The target is a lactococcin 972 family bacteriocin from Streptomycetaceae.

Target sequence: MTFTINPSSKTMSPQRATESVGGGTWEYGSGIDGGSKSCWSNYVHPSLRHSATATIANAVDKEYADAGSWADAYVTAGLSYTCKAYWATY

Starting nanobody (VHH) sequence: QVKLEESGGGLVQAGGSLRLSCAASGSTFSDLLMGWFRQAPGKEREFVADISSSGSYTYYADSVKGRFTIYRDNYKNTVYLQMNSLKPEDTAVYYCNAVIKYNRRQYWGQGTQVTVSS

Folding the sequences together gives this model.
């Protein structure tokens, strides 16, 4: 069961941010290394079970964590694809 | 754990140039993806330029292409932003960002003010 999904993404420009959202801390972004675009979504909530999701092209990584532990999601693809990051609490 | 210290900001006339520096410590510099972002008053922080850990790949926001150049010196553990042909709309606090490429933890500097007057 997913209660909240609040994507924060921009088109082709790399994004990097740290935000307090949903009662937790969300670190997300994209970067260029080795000719590829890397995308990540890392989320931690102090009291709720939670997840982080990163997507680019057809690649998806969704990671879950218990309260107090980071959920860290990471995917890569070509430079032209759009990176998206998500968080959720349960 | 990574500490970033920006410098080189200041007041400059439109058409002028500045070079920003960001010295990094607390991690192996060659493991860091480095970038520059900026935030003008009342606006969201926006991407300016990005450079790969080796320095071989760069990417720029459309608004700065051809005017700004990012580069890094792995001996000095420093990333630079050469800003030429500055415009009043380039006025912002410029932030250095580092990402450890293996765990994607990111770090921000405290920022350096760039003011471009007409």
């Amino acid at each position: 069961m997913t209660f909240t999904i609040n994507p924060s993404s921009k088109t082709m420009s790399p994004q990097r941010a740290t935000e307090s959202v949903g009662g937790g801390t969300w670190e997300y972004g994209s970067g260029i290394d080795g000719g590829s675009k890397s995308c990540w979504s890392n989320y931690v909530h102090p009291s709720l079970r939670h997840s982080a999701t990163a997507t680019i092209a057809n690649a998806v990584d969704k990671e879950y964590a218990d309260a107090g532990s980071w959920a860290d999601a990471y995917v890569t693809a070509g430079l032209s694809y759009t990176c998206k990051a998500y968080w959720a609490t349960y | 754990q990574v500490k970033l210290e920006e410098s080189g900001g200041g007041l400059v006339q439109a058409g002028g140039s500045l070079r920003l520096s960001c010295a990094a410590s607390g991690s192996t510099f060659s493991d860091l993806l480095m970038g520059w972002f900026r935030q003008a008053p009342g606006k969201e922080r926006e991407f300016v330029a990005d450079i790969s850990s080796s320095g071989s790949y760069t990417y720029y926001a459309d608004s700065v292409k051809g005017r700004f150049t990012i580069y890094r010196d792995n001996y000095k553990n420093t990333v630079y932003l050469q800003m030429n042909s500055l415009k009043p709309e380039d006025t912002a606090v410029y932030y250095c960002n580092a990402v450890i490429k293996y765990n994607r933890r990111q770090y921000w500097g405290q920022g350096t003010q760039v003011t471009v007057s007409s």

All structures and binding effects described here come from computation, and none has been measured.

## Round 1: R104I

What happens when the binder's Arg104, in CDR3, becomes isoleucine?

Result: The substitution is predicted to be neutral, so the starting design remains the incumbent, the best design so far. Like arginine, isoleucine rests against the target's Trp40 and Tyr74. Its backbone gains a hydrogen bond to target Asn42, and binder Ser52 meets target Asp33, with no net benefit. The positive charge at 104 appears dispensable.

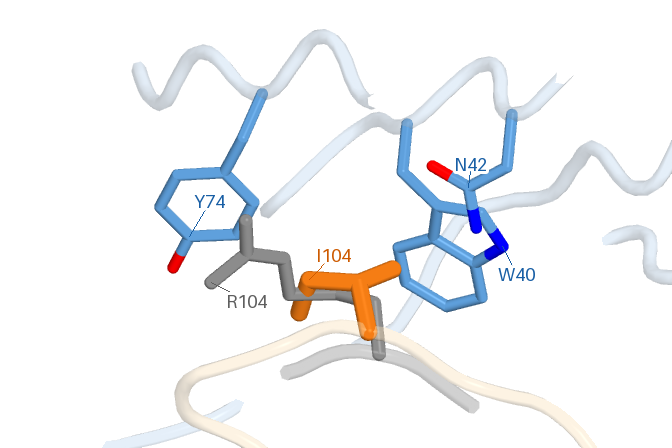
R104I beside target Trp40, Asn42 and Tyr74, with the old side chain gray, the new one orange and target residues blue. Only one of the repeated predictions is pictured each time, with dashes for its possible hydrogen bonds; some don't hold up in repeat predictions, and the text doesn't count them.

## Round 2: L33R

The binder's Leu33, in CDR1, becomes arginine. How does the design fare?

Result: Predicted binding is weaker, and leucine stays. Leu33 lies against the target's Asp33, which could in principle pair with arginine, but the variant has no reliable modelled placement to support such a salt bridge.

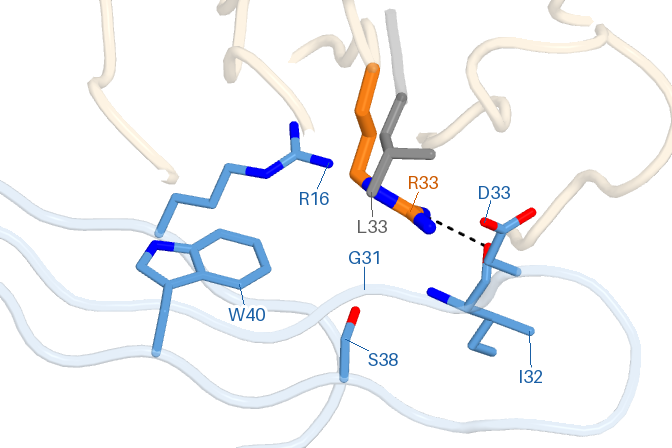
L33R with target Arg16, Gly31, Ile32 and Asp33.

## Round 3: R104E

What does reversing the charge at binder position 104 do?

Result: R104E is predicted to be deleterious and is dropped. Its binding geometry is uncertain. Since uncharged isoleucine is tolerated, the likely trouble is the arrival of a carboxylate beside the target's Trp40 and Tyr74, whose electron-rich ring faces suit anions poorly.

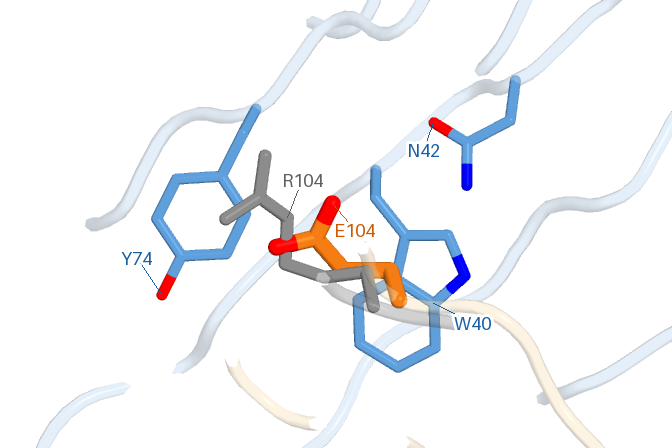
R104E with target Trp40, Asn42 and Tyr74.

## Round 4: L33K

How does lysine compare with the binder's Leu33?

Result: The variant is expected to be a weaker binder, leaving the incumbent unchanged. As with arginine, no dependable arrangement emerges. A positive charge near target Asp33 seems a poor exchange for leucine's nonpolar packing.

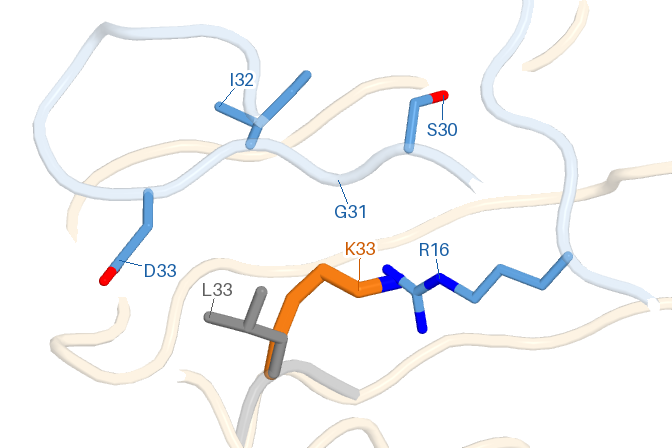
L33K overlaid on the earlier design's pose, near target Gly31, Ile32 and Asp33.

## Round 5: Y59P

In the binder's CDR2, proline replaces Tyr59. What follows?

Result: Y59P is predicted to stabilize the complex and joins the incumbent. Tyrosine's packing against target Pro14 and Ile32 disappears, and proline makes no consistent contact in this model. Nearby, binder Tyr57 shifts from target Gly34 and Gly35 to Ile32, while binder Leu33 and Ser52 gain contacts with target Gly31 and Asp33, respectively. The benefit may be indirect, with the smaller, more rigid residue letting the loop settle differently.

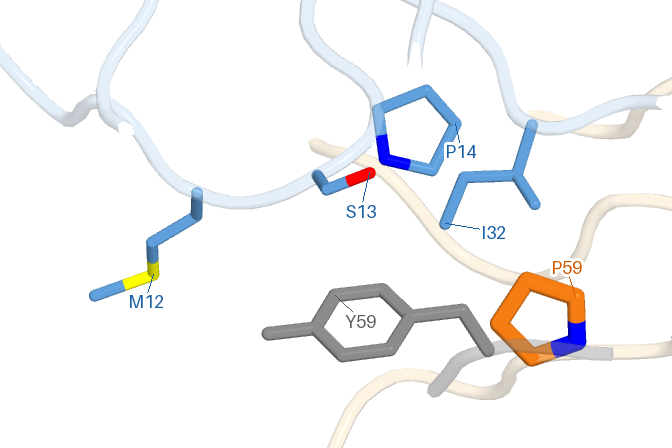
Y59P with target Met12, Ser13, Pro14 and Ile32.

## Round 6: S52R

What is the effect of arginine in place of the binder's Ser52, in CDR2?

Result: Predicted binding is much weaker than the incumbent's, so serine is retained. Ser52 sits against target Asp33, whereas the arginine variant cannot be placed with confidence. There may be too little room for a long side chain, however complementary its charge.

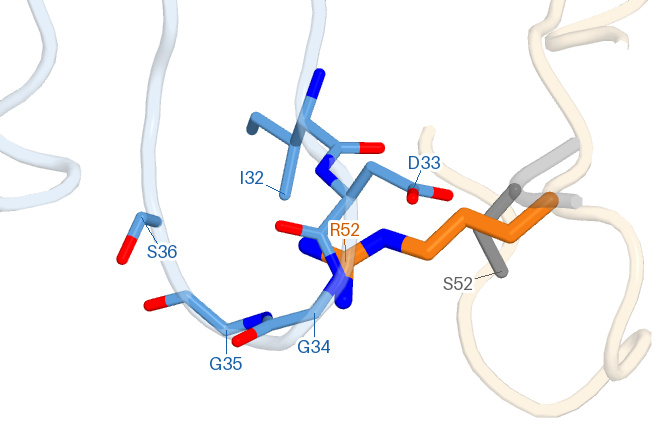
S52R overlaid on the earlier design's pose, beside target Ile32 through Ser36.

## Round 7: G35Y

The binder's Gly35, in CDR1, becomes tyrosine. How does the complex respond?

Result: G35Y is predicted to destabilize it severely and is discarded. Glycine only grazes target Arg16, and the variant yields no trustworthy geometry. A ring here could crowd Arg16, which the starting design surrounds with several binder side chains.

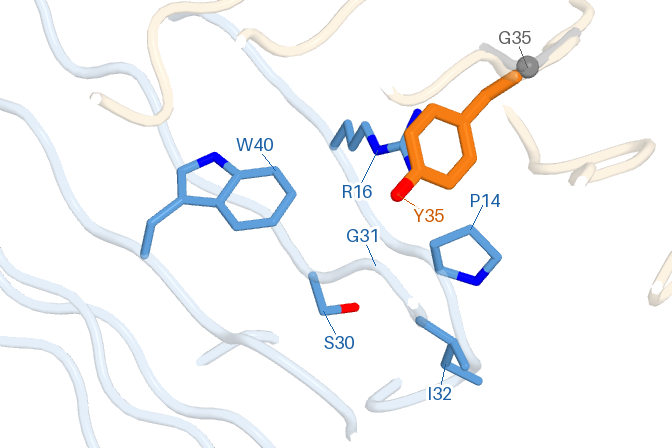
G35Y overlaid on the earlier design's pose, near target Pro14, Arg16 and Trp40.

## Round 8: Y57H

Does exchanging the binder's Tyr57, in CDR2, for histidine matter?

Result: Predicted binding is essentially unchanged, and the incumbent keeps tyrosine. Either ring lies against target Ile32, suggesting that this contact does not require tyrosine specifically. Elsewhere, binder Arg104 loses a hydrogen bond to target Ser38 at no evident cost.

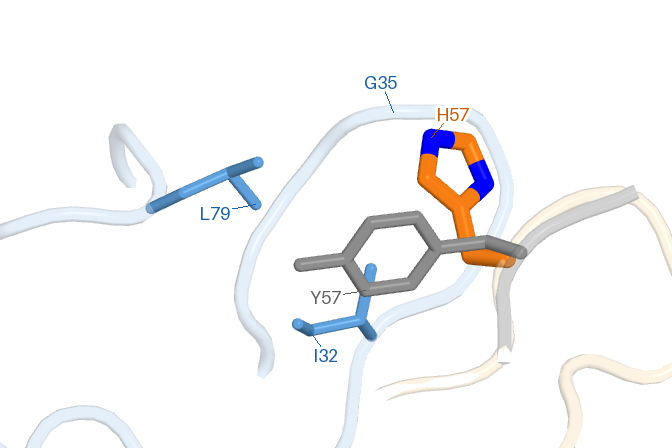
Y57H with target Ile32, Gly35 and Leu79.

## Round 9: R105Y

What if tyrosine takes the place of Arg105 in the binder's CDR3?

Result: The substitution is predicted to be strongly deleterious, so arginine stays. In the incumbent, Arg105 forms salt bridges with target Glu27 and Asp72 and leans on Trp70. The variant's contacts are uncertain, but tyrosine cannot supply that charge pairing, which plausibly explains the loss.

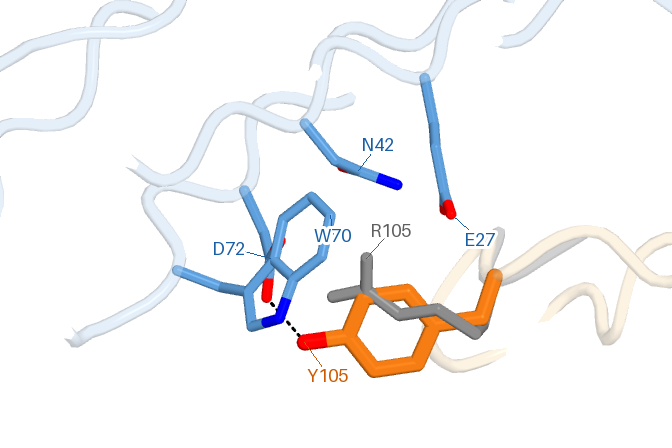
R105Y with target Glu27, Asn42, Trp70 and Asp72.

## Round 10: G35Q

How does flexible, polar glutamine fare in place of the binder's Gly35?

Result: This variant is expected to be a far weaker binder and is set aside. Glycine's glancing contact with target Arg16 again gives way to an unresolved binding mode. With two such different side chains disfavored, the position probably needs glycine's small size or backbone freedom.

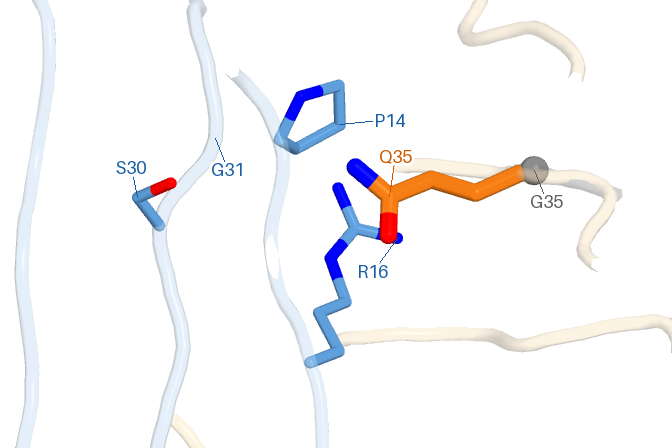
G35Q overlaid on the earlier design's pose, near target Pro14, Arg16, Ser30 and Gly31.

## Round 11: L33E

What comes of replacing the binder's Leu33 with glutamate?

Result: L33E is predicted to destabilize the complex and is not kept. Glutamate trades leucine's contact with target Gly31 for a salt bridge to Arg16 and a hydrogen bond to the Ile32 backbone, and binder Tyr57 and Pro59 gain packing. However, binder Ser52 and Ser53 lose their hold on target Asp33, including Ser53's hydrogen bonds. That loss, perhaps with the cost of burying a charge, appears to outweigh the gains.

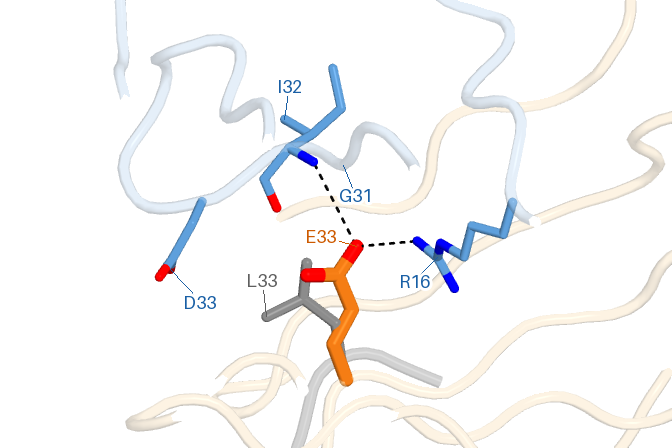
L33E with target Arg16, Gly31, Ile32 and Asp33.

## Round 12: R104F

The binder's Arg104 becomes phenylalanine. What is the effect?

Result: Predicted binding is stronger, and the incumbent now carries Y59P and R104F. Phenylalanine preserves the packing against target Trp40 and Tyr74 and the backbone hydrogen bond to Asn42, while packing replaces the hydrogen bond to target Ser38. Given the earlier isoleucine and glutamate results, a broad aromatic ring seems to fit this patch better than a branched or charged side chain.

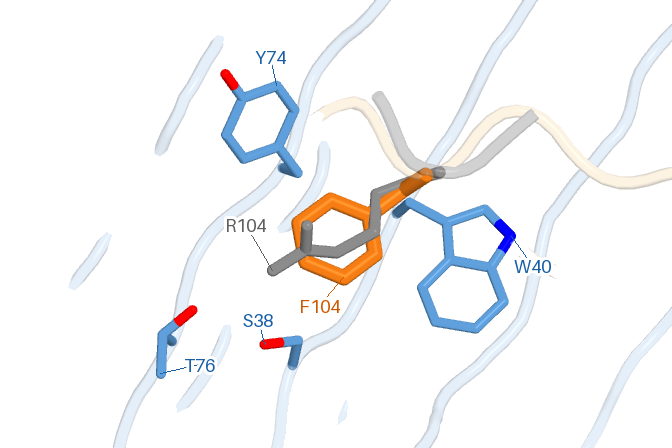
R104F with target Ser38, Trp40, Tyr74 and Thr76.

## Round 13: Y57E

How does glutamate compare with the binder's Tyr57?

Result: Y57E is predicted to be beneficial and is added to the incumbent. Glutamate keeps the contact with target Ile32, reaches Asp33 and hydrogen-bonds to the backbone of target Gly34 and Gly35. Backbone NH groups are good partners for a carboxylate and may offset the nearby negative charge of Asp33. The salt bridge from binder Arg105 to target Glu27, which comes and goes between models, also reappears.

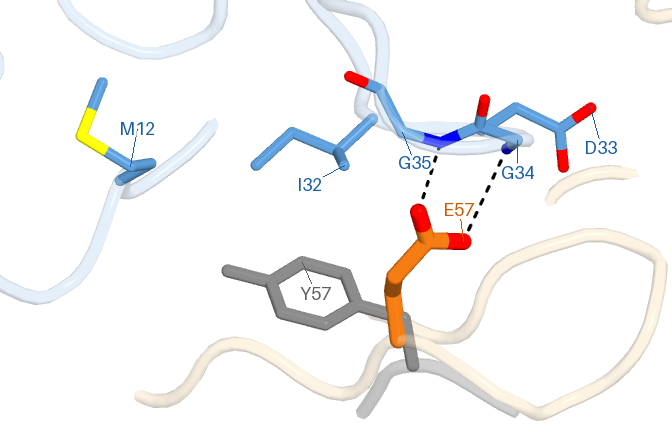
Y57E with target Ile32, Asp33, Gly34 and Gly35.

## Round 14: L33Y

What does an aromatic residue, tyrosine, do in place of the binder's Leu33?

Result: A much weaker binder is expected, and leucine remains. Leucine touches both Gly31 and Asp33 of the target, whereas tyrosine retains only Asp33, and binder Ser53 loses its backbone hydrogen bond to that aspartate. The ring may disturb the neighboring CDR2, although these modest changes do not fully explain so large an effect.

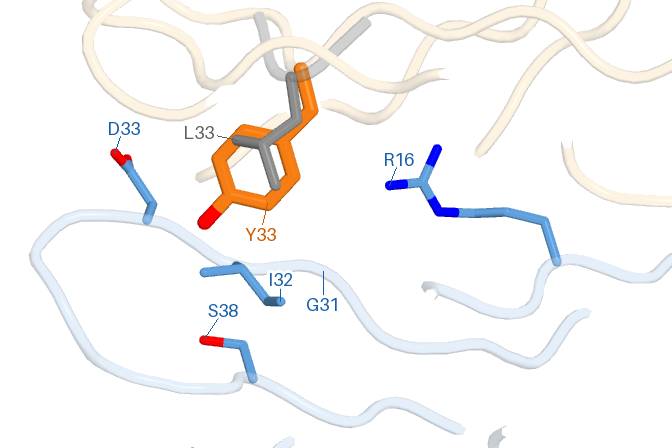
L33Y with target Arg16, Gly31, Ile32 and Asp33.

## Round 15: E57D

What happens when the binder's Glu57 is shortened to aspartate?

Result: E57D is predicted to be neutral, and the incumbent keeps glutamate. Aspartate still touches target Ile32 but gives up both the hydrogen bonds to target Gly34 and Gly35 and the close approach to Asp33. Lost bonding and relieved repulsion may cancel, or those bonds may matter less than they seem to in round 13.

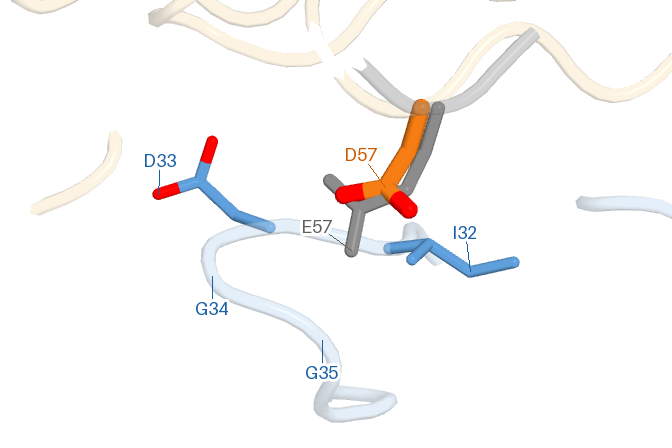
E57D with target Ile32, Asp33, Gly34 and Gly35.

## Round 16: S52L

Leucine replaces the binder's Ser52. How does the design respond?

Result: The substitution is predicted to be deleterious, so serine stays. Leucine makes only marginal contact with target Asp33, which also loses its packing with binder Leu33 and its hydrogen bond to the Ser53 backbone. Binder Asp50 separates from target Pro14. Together with S52R, this suggests that bulk at 52 pushes the surfaces apart.

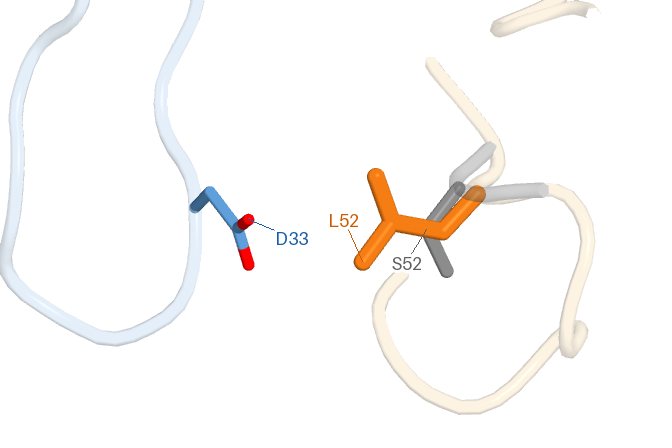
S52L beside target Asp33, with the old binder overlaid on the new pose.

## Round 17: E57F

What follows from changing the binder's Glu57 to phenylalanine?

Result: Predicted binding is weaker, and the incumbent stands. The ring touches target Ile32 but cannot hydrogen-bond to the target's Gly34 and Gly35, and binder Arg105 loses its salt bridge to target Glu27. Every residue tried at 57 contacts Ile32, so that packing does not distinguish them. Acidic side chains seem preferred over rings, though the contacts only partly explain why.

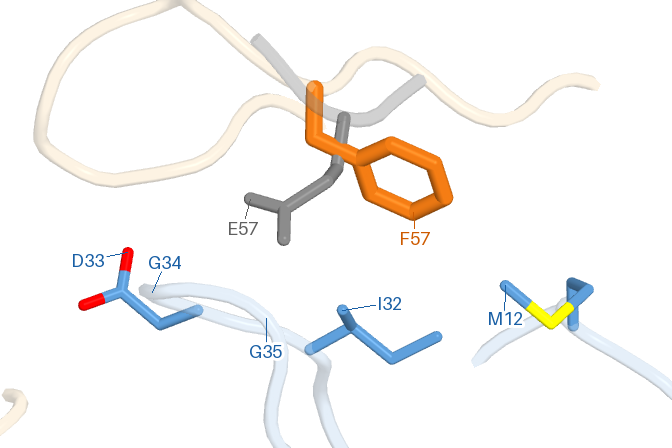
E57F with target Ile32, Asp33, Gly34 and Gly35.

## The final design

The best design overall combines Y59P, R104F and Y57E. It is expected to be a much stronger binder than the starting nanobody, and its interface is modelled with confidence.

Final sequence: QVKLEESGGGLVQAGGSLRLSCAASGSTFSDLLMGWFRQAPGKEREFVADISSSGSETPYADSVKGRFTIYRDNYKNTVYLQMNSLKPEDTAVYYCNAVIKYNFRQYWGQGTQVTVSS

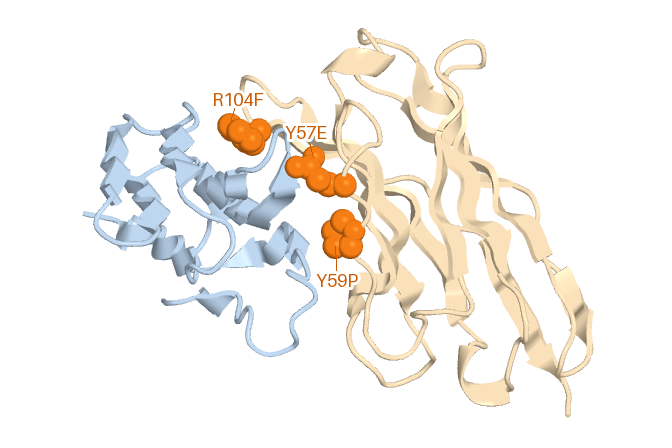
The final complex, with the target pale blue, the binder pale orange and the side chains changed by Y57E, Y59P and R104F as orange spheres.

## What the target wants from a binder

The modelled interface centers on target Arg16, which forms a salt bridge with binder Asp50 and a hydrogen bond with Asn97, amid the binder's Phe37, Val99, Gln106 and Trp108. Gln106 also bonds to the backbone of target Ala17 and Tyr28, and binder Phe47 covers target Ser13 and Pro14. These binder positions are untested, so their importance is inferred from structure alone.

In CDR3, the predictions favor phenylalanine at 104 against target Trp40 and Tyr74, and arginine at 105 near target Glu27, Trp70 and Asp72. Along the target's stretch from Gly31 to Gly35, they favor a binder with leucine at 33, a small serine at 52 and an acidic residue at 57, with Ser53 free to hydrogen-bond to target Asp33. Proline is preferred to tyrosine at 59 and touches target Pro14 in the final model.

The predictions argue against replacing binder Gly35 with a large residue, putting charge or an aromatic ring at 33, adding bulk at 52, returning a ring to 57, placing glutamate at 104 or trading Arg105 for tyrosine. An opposite charge nearby is not enough reason for a substitution: around target Asp33, the predictions favor preserving close fit and existing hydrogen bonds over adding a positive side chain.